Researcher: The target is an Xre family prophage protein from Lactiplantibacillus plantarum: MAKNTAMIIAENIRIQMAINNIHVTDMANNIGISRNTITNLKSGRMKMIQIRTLENVANYFEITVGELVTEHHLGVS
The starting antibody Fv, with each chain numbered sequentially, is: VH: EVQLVESGGGLVQPGGSLRLSCAASGFTFDMYAMSWVRQAPGKGLEWVSVIYVGGNTYYADSVKGRFTISRHNSKNTLYLQMNSLRAEDTAVYYCARTRFTFRVWGQGTTVTVSS VL: DIVMTQSPSFLSASVGDRVTITCRASQGIAIKRLAWYQQKPGKAPKLLIYATSNLESGVPSRFSGSGSGTEFTLTISSLQPEDFATYYCQQGDSGGSWTFGQGTKLEIK

Backbone model:
């Protein structure tokens, strides 16, 4: 069953946060986006995402935007 | 092609000030966190400060309140303002492109704090 | 801050030897946060290994890294003359802090 892109991004963000012990506050402060935006991103509730936001999130986790938007399993990427 | 070049090092008296610059090229500067890392003569590496993509800054305890990291994204330049300098600040100062690790380093600029 | 402790601090070995440098963290760290650097006299450090075991582009395959939790290792499988250097482990981005081990100076006999 295929997930939509917002759900894939959300799952990948949650995985990266868990692996690296990163909290919503850490991301907000270090990327410069609101806590609410991060909460919506990690829950899959974002209907529109700026390309710049995706780039900044991917860069923070040291992954590509392609990896961020592609369905993965833990330890596969 | 990816390159970091530090400048602004020199000899300064204790209590003095100095401003370091780091010119970046070959990558999209505003997409990366940037750090200063220093190395005192004959000693190991010490992380000094980071500035993140969103502008948040963090400092090693040894420099808090005395050093200020900043960046000018449209000029691809990183800065370190060093105030109230002490002899123990004597080191080679490196600029480094930062994520969880420091993948790209400059060649360093030497700061000597001596009477 | 997380303290990184390397052993040994100094190592003398012959060309062809297998050498292992260890790094111990004062608390557990995620694999992604651990790196190894090589520094030759008068030069900037060079990234060798990132995320505990991933070889940086252009680094010879005789270098490898492993570990988890609080214990990490850098191994050189067959020491070469150009491997004379000081080696540092590093943990990164723990609450906006990066810390290095004290270094291991490797001399070639």
């Amino acid at each position: 069953m295929a997930k939509n892109t917002a759900m894939i991004i959300a799952e990948n963000i949650r995985i990266q946060m868990a692996i690296n012990n990163i909290h919503v506050t850490d991301m907000a402060n270090n990327i410069g986006i609101s806590r609410n935006t991060i909460t919506n991103l990690k829950s899959g509730r974002m209907k529109m995402i700026q390309i710049r936001t995706l780039e900044n999130v991917a860069n923070y986790f040291e992954i590509t935007v392609g990896e961020l938007v592609t369905e993965h399993h833990l330890g596969v990427s | 092609e990816v390159q970091l070049v530090e400048s602004g090092g020199g000899l300064v008296q204790p209590g003095g000030s100095l401003r370091l610059s780091c010119a970046a090229s070959g990558f999209t500067f505003d997409m990366y966190a940037m750090s200063w890392v220093r190395q005192a003569p004959g000693k190991g590496l010490e992380w000094v400060s980071v500035i993140y993509v969103g502008g948040n800054t963090y400092y090693a305890d040894s420099v808090k309140g005395r050093f200020t990291i900043s960046r000018h994204n449209s000029k691809n330049t990183l800065y370190l303002q060093m105030n109230s300098l002490r002899a123990e600040d004597t080191a080679v100062y490196y600029c480094a492109r930062t994520r969880f690790t420091f993948r790209v380093w400059g060649q360093g600029t030497t700061v000597t704090v001596s009477s | 801050d997380i303290v990184m402790t390397q052993s040994p601090s100094f190592l003398s070995a012959s060309v062809g030897d297998r050498v292992t440098i260890t790094c111990r963290a004062s608390q557990g760290i995620a694999i992604k946060r651990l790196a190894w650097y090589q520094q030759k006299p008068g030069k900037a450090p060079k990234l060798l290994i990132y995320a505990t075991s991933n070889l940086e582009s252009g680094v010879p395959s005789r270098f490898s890294g492993s570990g988890s939790g609080t214990e990490f290792t850098l191994t050189i499988s067959s020491l070469q003359p150009e491997d004379f250097a000081t080696y540092y482990c590093q943990q990164g981005d723990s609450g906006g802090s990066w810390t290095f081990g004290q270094g291991t100076k490797l001399e070639i006999k």

Modeller: Every structure and every effect on binding here comes from computation, not measurement.

Researcher: The first trial changes VH F to I at position 100 and F to L at 102. What happens?

Modeller: That gives a predicted loss. VH F100 rests against target I22, while VH F102 has no stable contact. The variant cannot be placed reliably, so contacts offer no explanation.

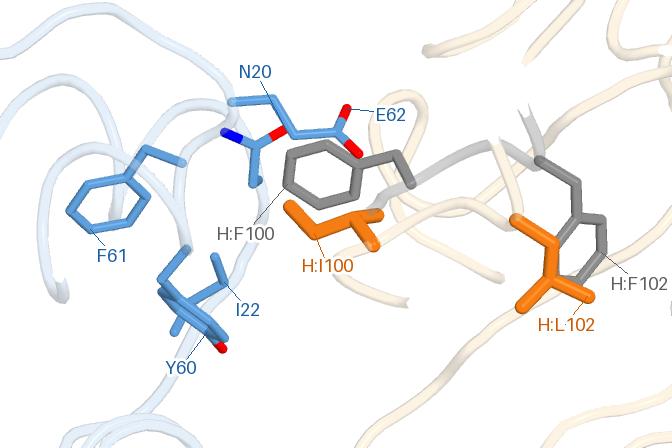
VH F to I at 100 and F to L at 102 near target I22 and F61, with old side chains gray, new ones orange and target residues blue. Each close-up shows one of several predicted models, with close polar atoms joined by dashes; a bond that most other predictions lack is treated as absent in the text.

Researcher: And VH M to L at 31 and R to G at 99, with VL K to R at 32 and G to K at 96?

Modeller: Predicted affinity rises sharply, making this the baseline. VL K96 forms a salt bridge with target D26, where glycine offered nothing, and VL 32 shifts from target N20 to I19. VH L31 now lies against target R52, E55 and N56, while VH G99 gives up arginine's hydrogen bond to target N59. CDR-H2 also gains hydrogen bonds to target N30. The new charge pair plausibly helps, but no mutation is isolated.

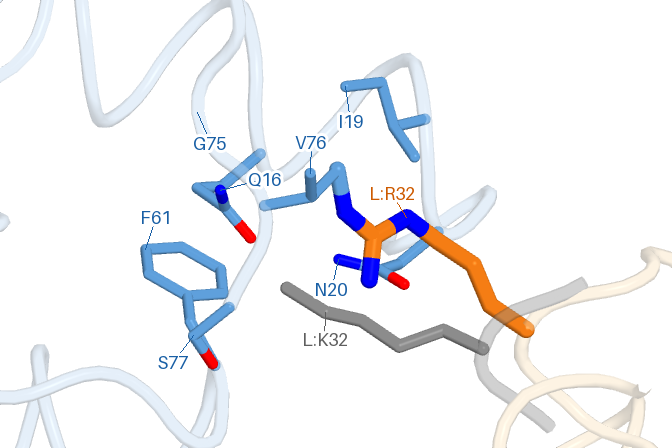
VL K to R at 32 near target I19 and N20.

Researcher: What about VH F to H at 100 with VL R to L at 32?

Modeller: It is predicted to bind far worse. VH 100 trades packing against target N20, F61 and E62 for contacts with Y60, though its backbone bond to E62 survives. VL 32 moves from target I19 to N20 and F61. Neighbouring hydrogen bonds to target N20 and N30 disappear, suggesting a wider disturbance.

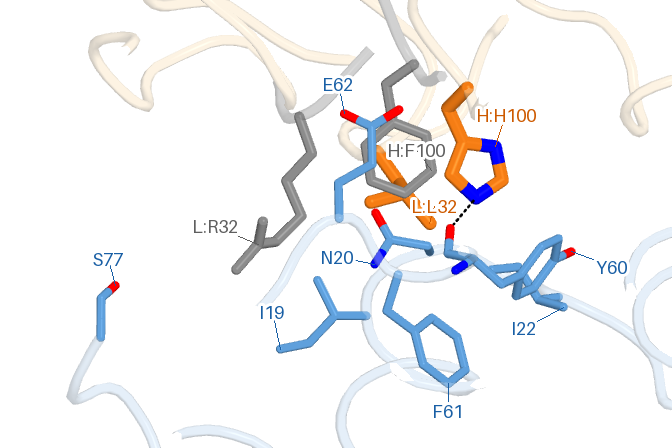
VH F to H at 100 and VL R to L at 32 near target N20, Y60 and F61.

Researcher: Next, VH F to I at 100 with VL G to S at 92?

Modeller: A predicted gain, and both mutations join the baseline. VH I100 leaves target N20 and F61 but keeps its hold on E62, to which VH T101 adds a backbone hydrogen bond. VL 92 makes no lasting contact either way. Isoleucine also featured in the first trial's loss, so its effect may depend on its surroundings.

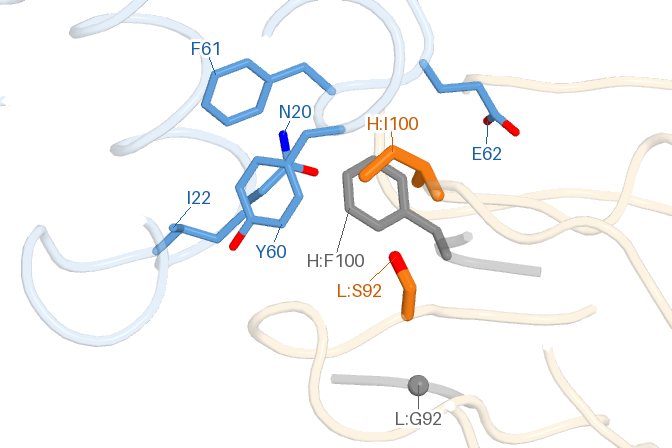
VH F to I at 100 and VL G to S at 92, with target F61 and E62.

Researcher: Suppose we change VH D to G at 30 and I to L at 100, plus VL A to G at 30 and S to G at 94?

Modeller: The predicted loss is large. VH 30 loses its salt bridge with target R52, and VL 94 its hydrogen bonds to target N20 and N21. VH L100 keeps the backbone bond to target E62 without the packing, and VL 30 loses a faint touch on target I19. The added glycines may also loosen the loops.

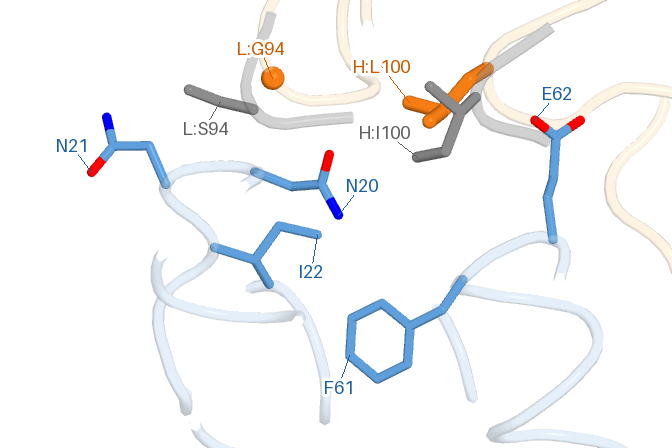
VH I to L at 100 and VL S to G at 94 near target N20, N21 and E62.

Researcher: How about VH Y to W at 32 and 52 and I to F at 100, with VL D to A at 93?

Modeller: Predicted affinity is about unchanged, so the baseline stays. The tryptophans cover the same target residues as the tyrosines: N59, N30 and Y60. VH F100 reaches target N20 again, and VL 93 loses only a glancing contact with target N21. New hydrogen bonds to target N20 may offset those lost at N30.

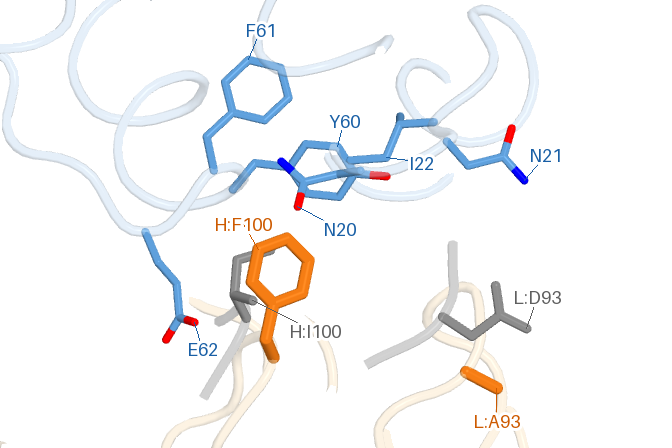
VH I to F at 100 and VL D to A at 93 near target N20, N21 and E62.

Researcher: And VH F to L at 102 with VL S to G at 94?

Modeller: There is no real predicted change, and neither is kept. VH 102 remains out of steady contact. VL G94 drops serine's hydrogen bonds to target N21 but keeps the backbone bond to N20. That side chain seems dispensable, so its removal probably does not explain the fifth trial.

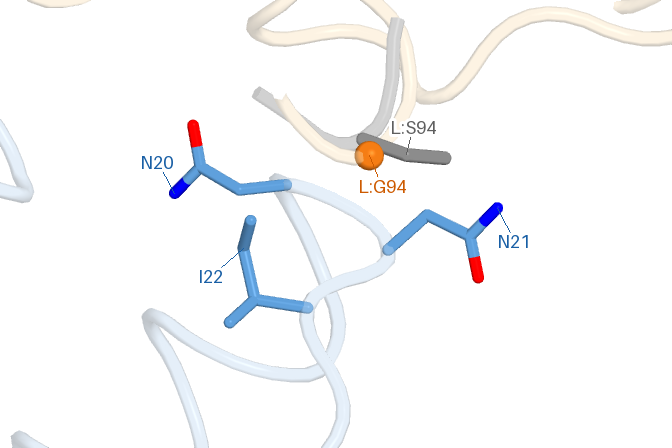
VL S to G at 94 beside target N20 and N21.

Researcher: What if those two come with VH N to S at 56 and VL A to V at 30?

Modeller: This is predicted to bind better, and all four enter the baseline. VL V30 packs against target I19, N20 and N21, where alanine only grazed I19, and VL R32 and R33 gain hydrogen bonds to target N20. VH S56 retains the hydrogen bond to target N30 with less packing. Since the other pair was neutral, the additions probably matter, perhaps because valine fills more space.

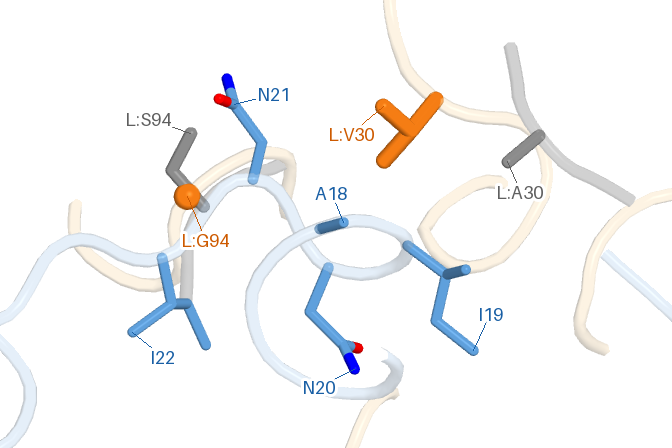
VL A to V at 30 and S to G at 94 near target I19, N20 and N21.

Researcher: Now VH D to A at 30 and Y to E at 58, with VL R to K at 33 and D to P at 93?

Modeller: Predicted affinity falls steeply, and no trustworthy pose emerges. In the baseline, VH D30 pairs with target R52, while VH Y58, VL R33 and VL D93 hydrogen-bond to target N30, N20 and N21 respectively. Which substitution matters most is unclear.

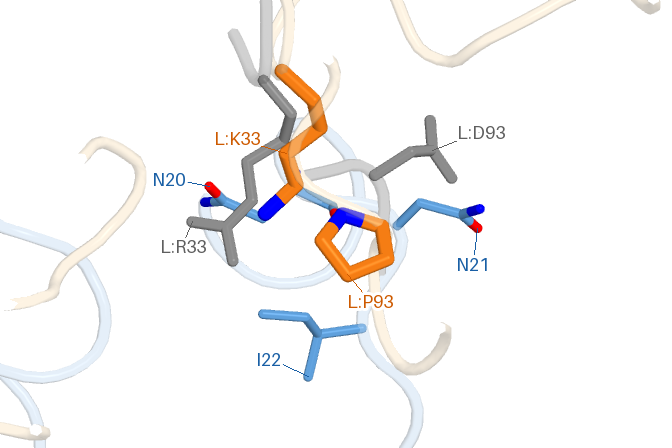
VL R to K at 33 and D to P at 93, laid onto the earlier pose near target N20 and N21.

Researcher: What does VH G to K at 55 do, alongside VL R to E at 33?

Modeller: It brings a large predicted loss and an uncertain placement. VH G55 only brushed target N29, but VL R33 hydrogen-bonded to target N20. Glutamate reverses the charge and cannot donate that bond, though lysine might also strain the CDR-H2 turn.

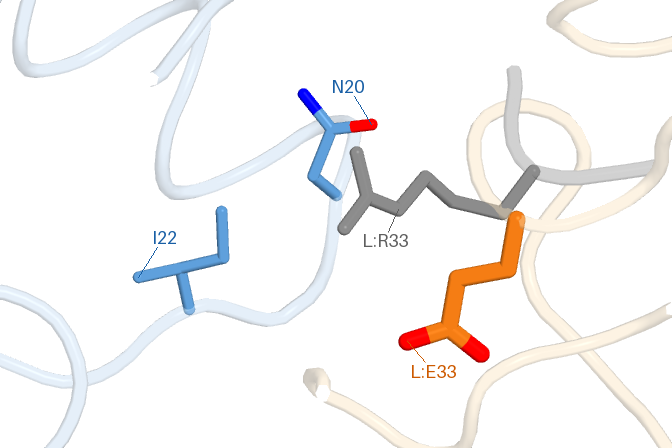
VL R to E at 33 near target N20 and I22.

Researcher: And VH L to K at 31 with VL R to L at 32?

Modeller: The variant is predicted to bind much worse, with no dependable pose. VL R32 was hydrogen-bonding to target N20 and the backbone of F61 and E62, which leucine's side chain cannot do. VH L31 lay against target R52 and E55, and lysine there might be repelled by the arginine.

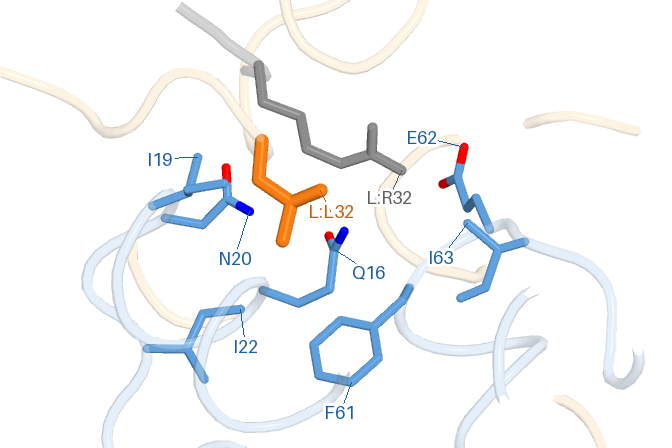
VL R to L at 32 near target N20, F61 and E62.

Researcher: Then VH Y to Q at 52 and T to S at 101?

Modeller: Predicted affinity drops a long way. VH Q52 still meets target N30 but loses Y60, and neighbouring CDR-H2 contacts with target N30 and I31 go too. VH 101 skims target E62 either way, so the missing aromatic ring is the likelier cause.

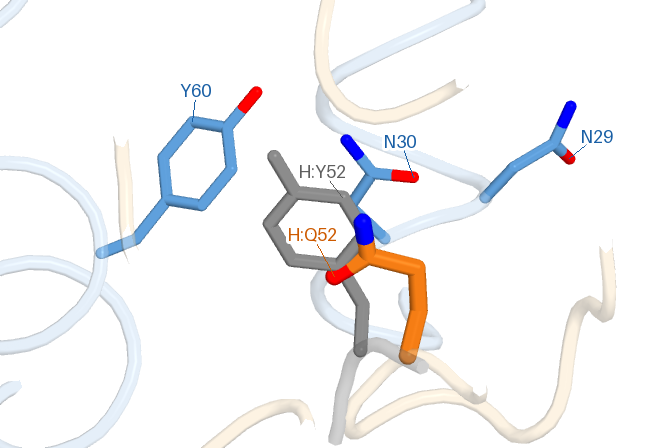
VH Y to Q at 52 near target N30 and Y60.

Researcher: How about VH Y to F at 52, S to F at 56 and T to I at 101, with VL G to K at 94?

Modeller: A large loss is predicted. VH F52 loses target Y60 despite keeping a ring, and VH F56 cannot supply serine's hydrogen bond to target N30. VL K94 loses the backbone bond to target N20, while VH 101 stays marginal. The missing hydroxyls could matter, but these effects cannot be separated.

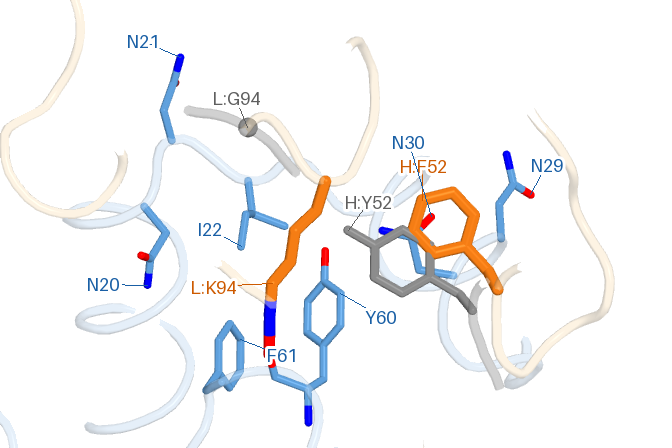
VH Y to F at 52 and VL G to K at 94 near target N20, N30 and Y60.

Researcher: What about VH Y to K at 32 and Y to Q at 58?

Modeller: This one is predicted to bind worse. VH 32 swaps packing on target N59 for a hydrogen bond to it. VH Q58 loses both the packing and the hydrogen bond that tyrosine made with target N30, perhaps for lack of reach.

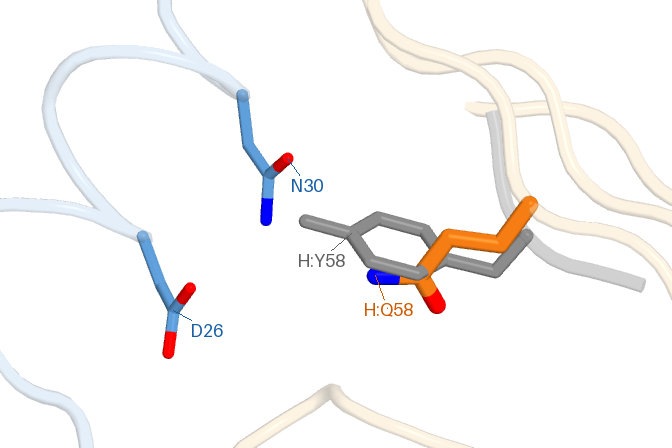
VH Y to Q at 58 near target D26 and N30.

Researcher: And VH Y to D at 58 with VL D to A at 93?

Modeller: The result is a steep predicted loss. VH 58 lets go of target N30, and VL 93 of target N21, each losing packing and a hydrogen bond. Other CDR-H2 contacts with target N29, N30 and Y60 also vanish. Alanine at VL 93 appeared in a neutral trial, but aspartate was barely engaged then, so either mutation could contribute.

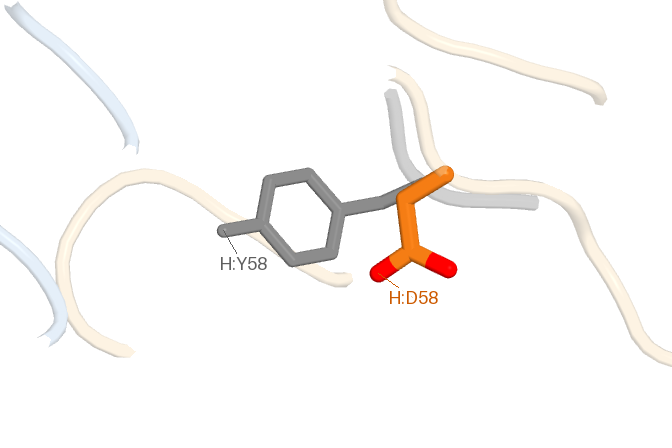
VH Y to D at 58, with the old binder laid onto the new pose and no target residue close enough to draw.

Researcher: Consider VH S to N at 56 and R to Y at 103, with VL R to K at 32 and G to Y at 94.

Modeller: Predicted affinity falls heavily. VH Y103 gives up a salt bridge with target E62. VL K32 keeps only target I19, apparently unable to match arginine's spread of hydrogen bonds. VL Y94 exchanges the backbone bond to target N20 for packing on N21, I22 and H23, while VH 56 keeps its contacts. The new packing does not seem to repay the lost polar bonds.

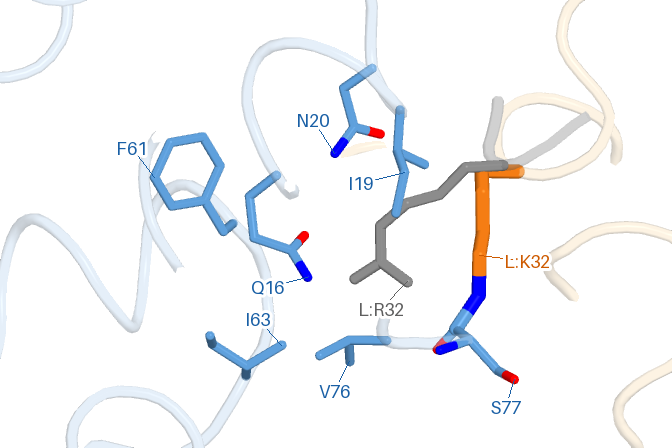
VL R to K at 32 near target I19, N20 and F61.

Researcher: And VH D to K at 30, V to F at 53, S to Y at 56 and G to H at 99?

Modeller: That is a predicted loss. VH F53 extends from target I31 to N56 and Y60, and VH H99 engages target N59, Y60 and E62, which glycine hardly approached. However, VH K30 forfeits the salt bridge with target R52, and VH Y56 the hydrogen bond to target N30, which may outweigh the extra surface.

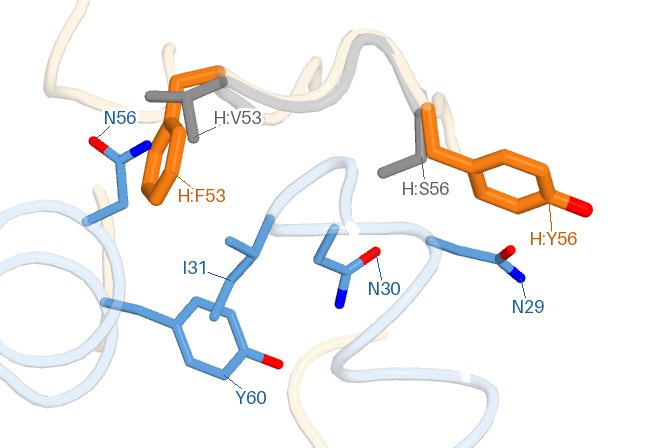
VH V to F at 53 and S to Y at 56 near target N30, I31 and Y60.

Researcher: Which design comes out best overall?

Modeller: The baseline from the eighth trial, which has a confidently modelled interface and is predicted to bind far better than the start: VH: EVQLVESGGGLVQPGGSLRLSCAASGFTFDLYAMSWVRQAPGKGLEWVSVIYVGGSTYYADSVKGRFTISRHNSKNTLYLQMNSLRAEDTAVYYCARTGITLRVWGQGTTVTVSS VL: DIVMTQSPSFLSASVGDRVTITCRASQGIVIRRLAWYQQKPGKAPKLLIYATSNLESGVPSRFSGSGSGTEFTLTISSLQPEDFATYYCQQSDGGKSWTFGQGTKLEIK

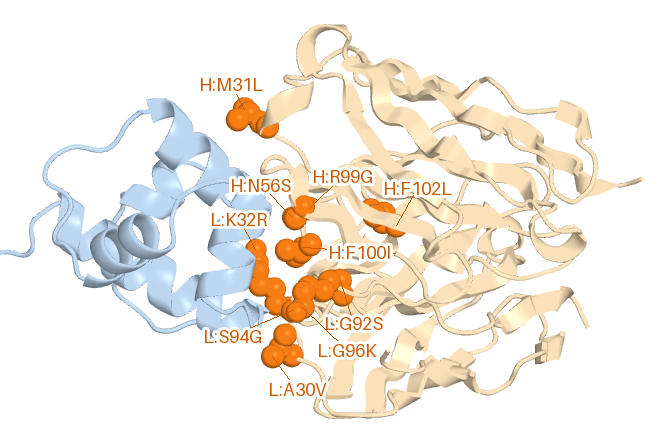
The final complex, with the target pale blue, the binder pale orange and side chains that differ from the start as orange spheres.

Researcher: What does this target want from a binder?

Modeller: The predictions favor opposite charges facing its exposed charged residues: VH D30 for target R52, VL K96 for target D26 and VH R103 for target E62, whose hydrogen bond to the VH I100 backbone also persists.

Around target I19 to N21, they favor a small hydrophobic valine at VL 30, arginine donors at VL 32 and 33, an aspartate acceptor at VL 93, and glycine or serine at VL 94. Around target N30 and Y60, they favor tyrosine or possibly tryptophan at VH 52, a small polar residue at VH 56 and tyrosine at VH 58.

Because mutations came in groups, these preferences are inferences. The predictions argue against breaking the salt bridges, replacing the CDR-L1 arginines, shortening the CDR-H2 tyrosines, or adding bulk at the cost of hydrogen bonds.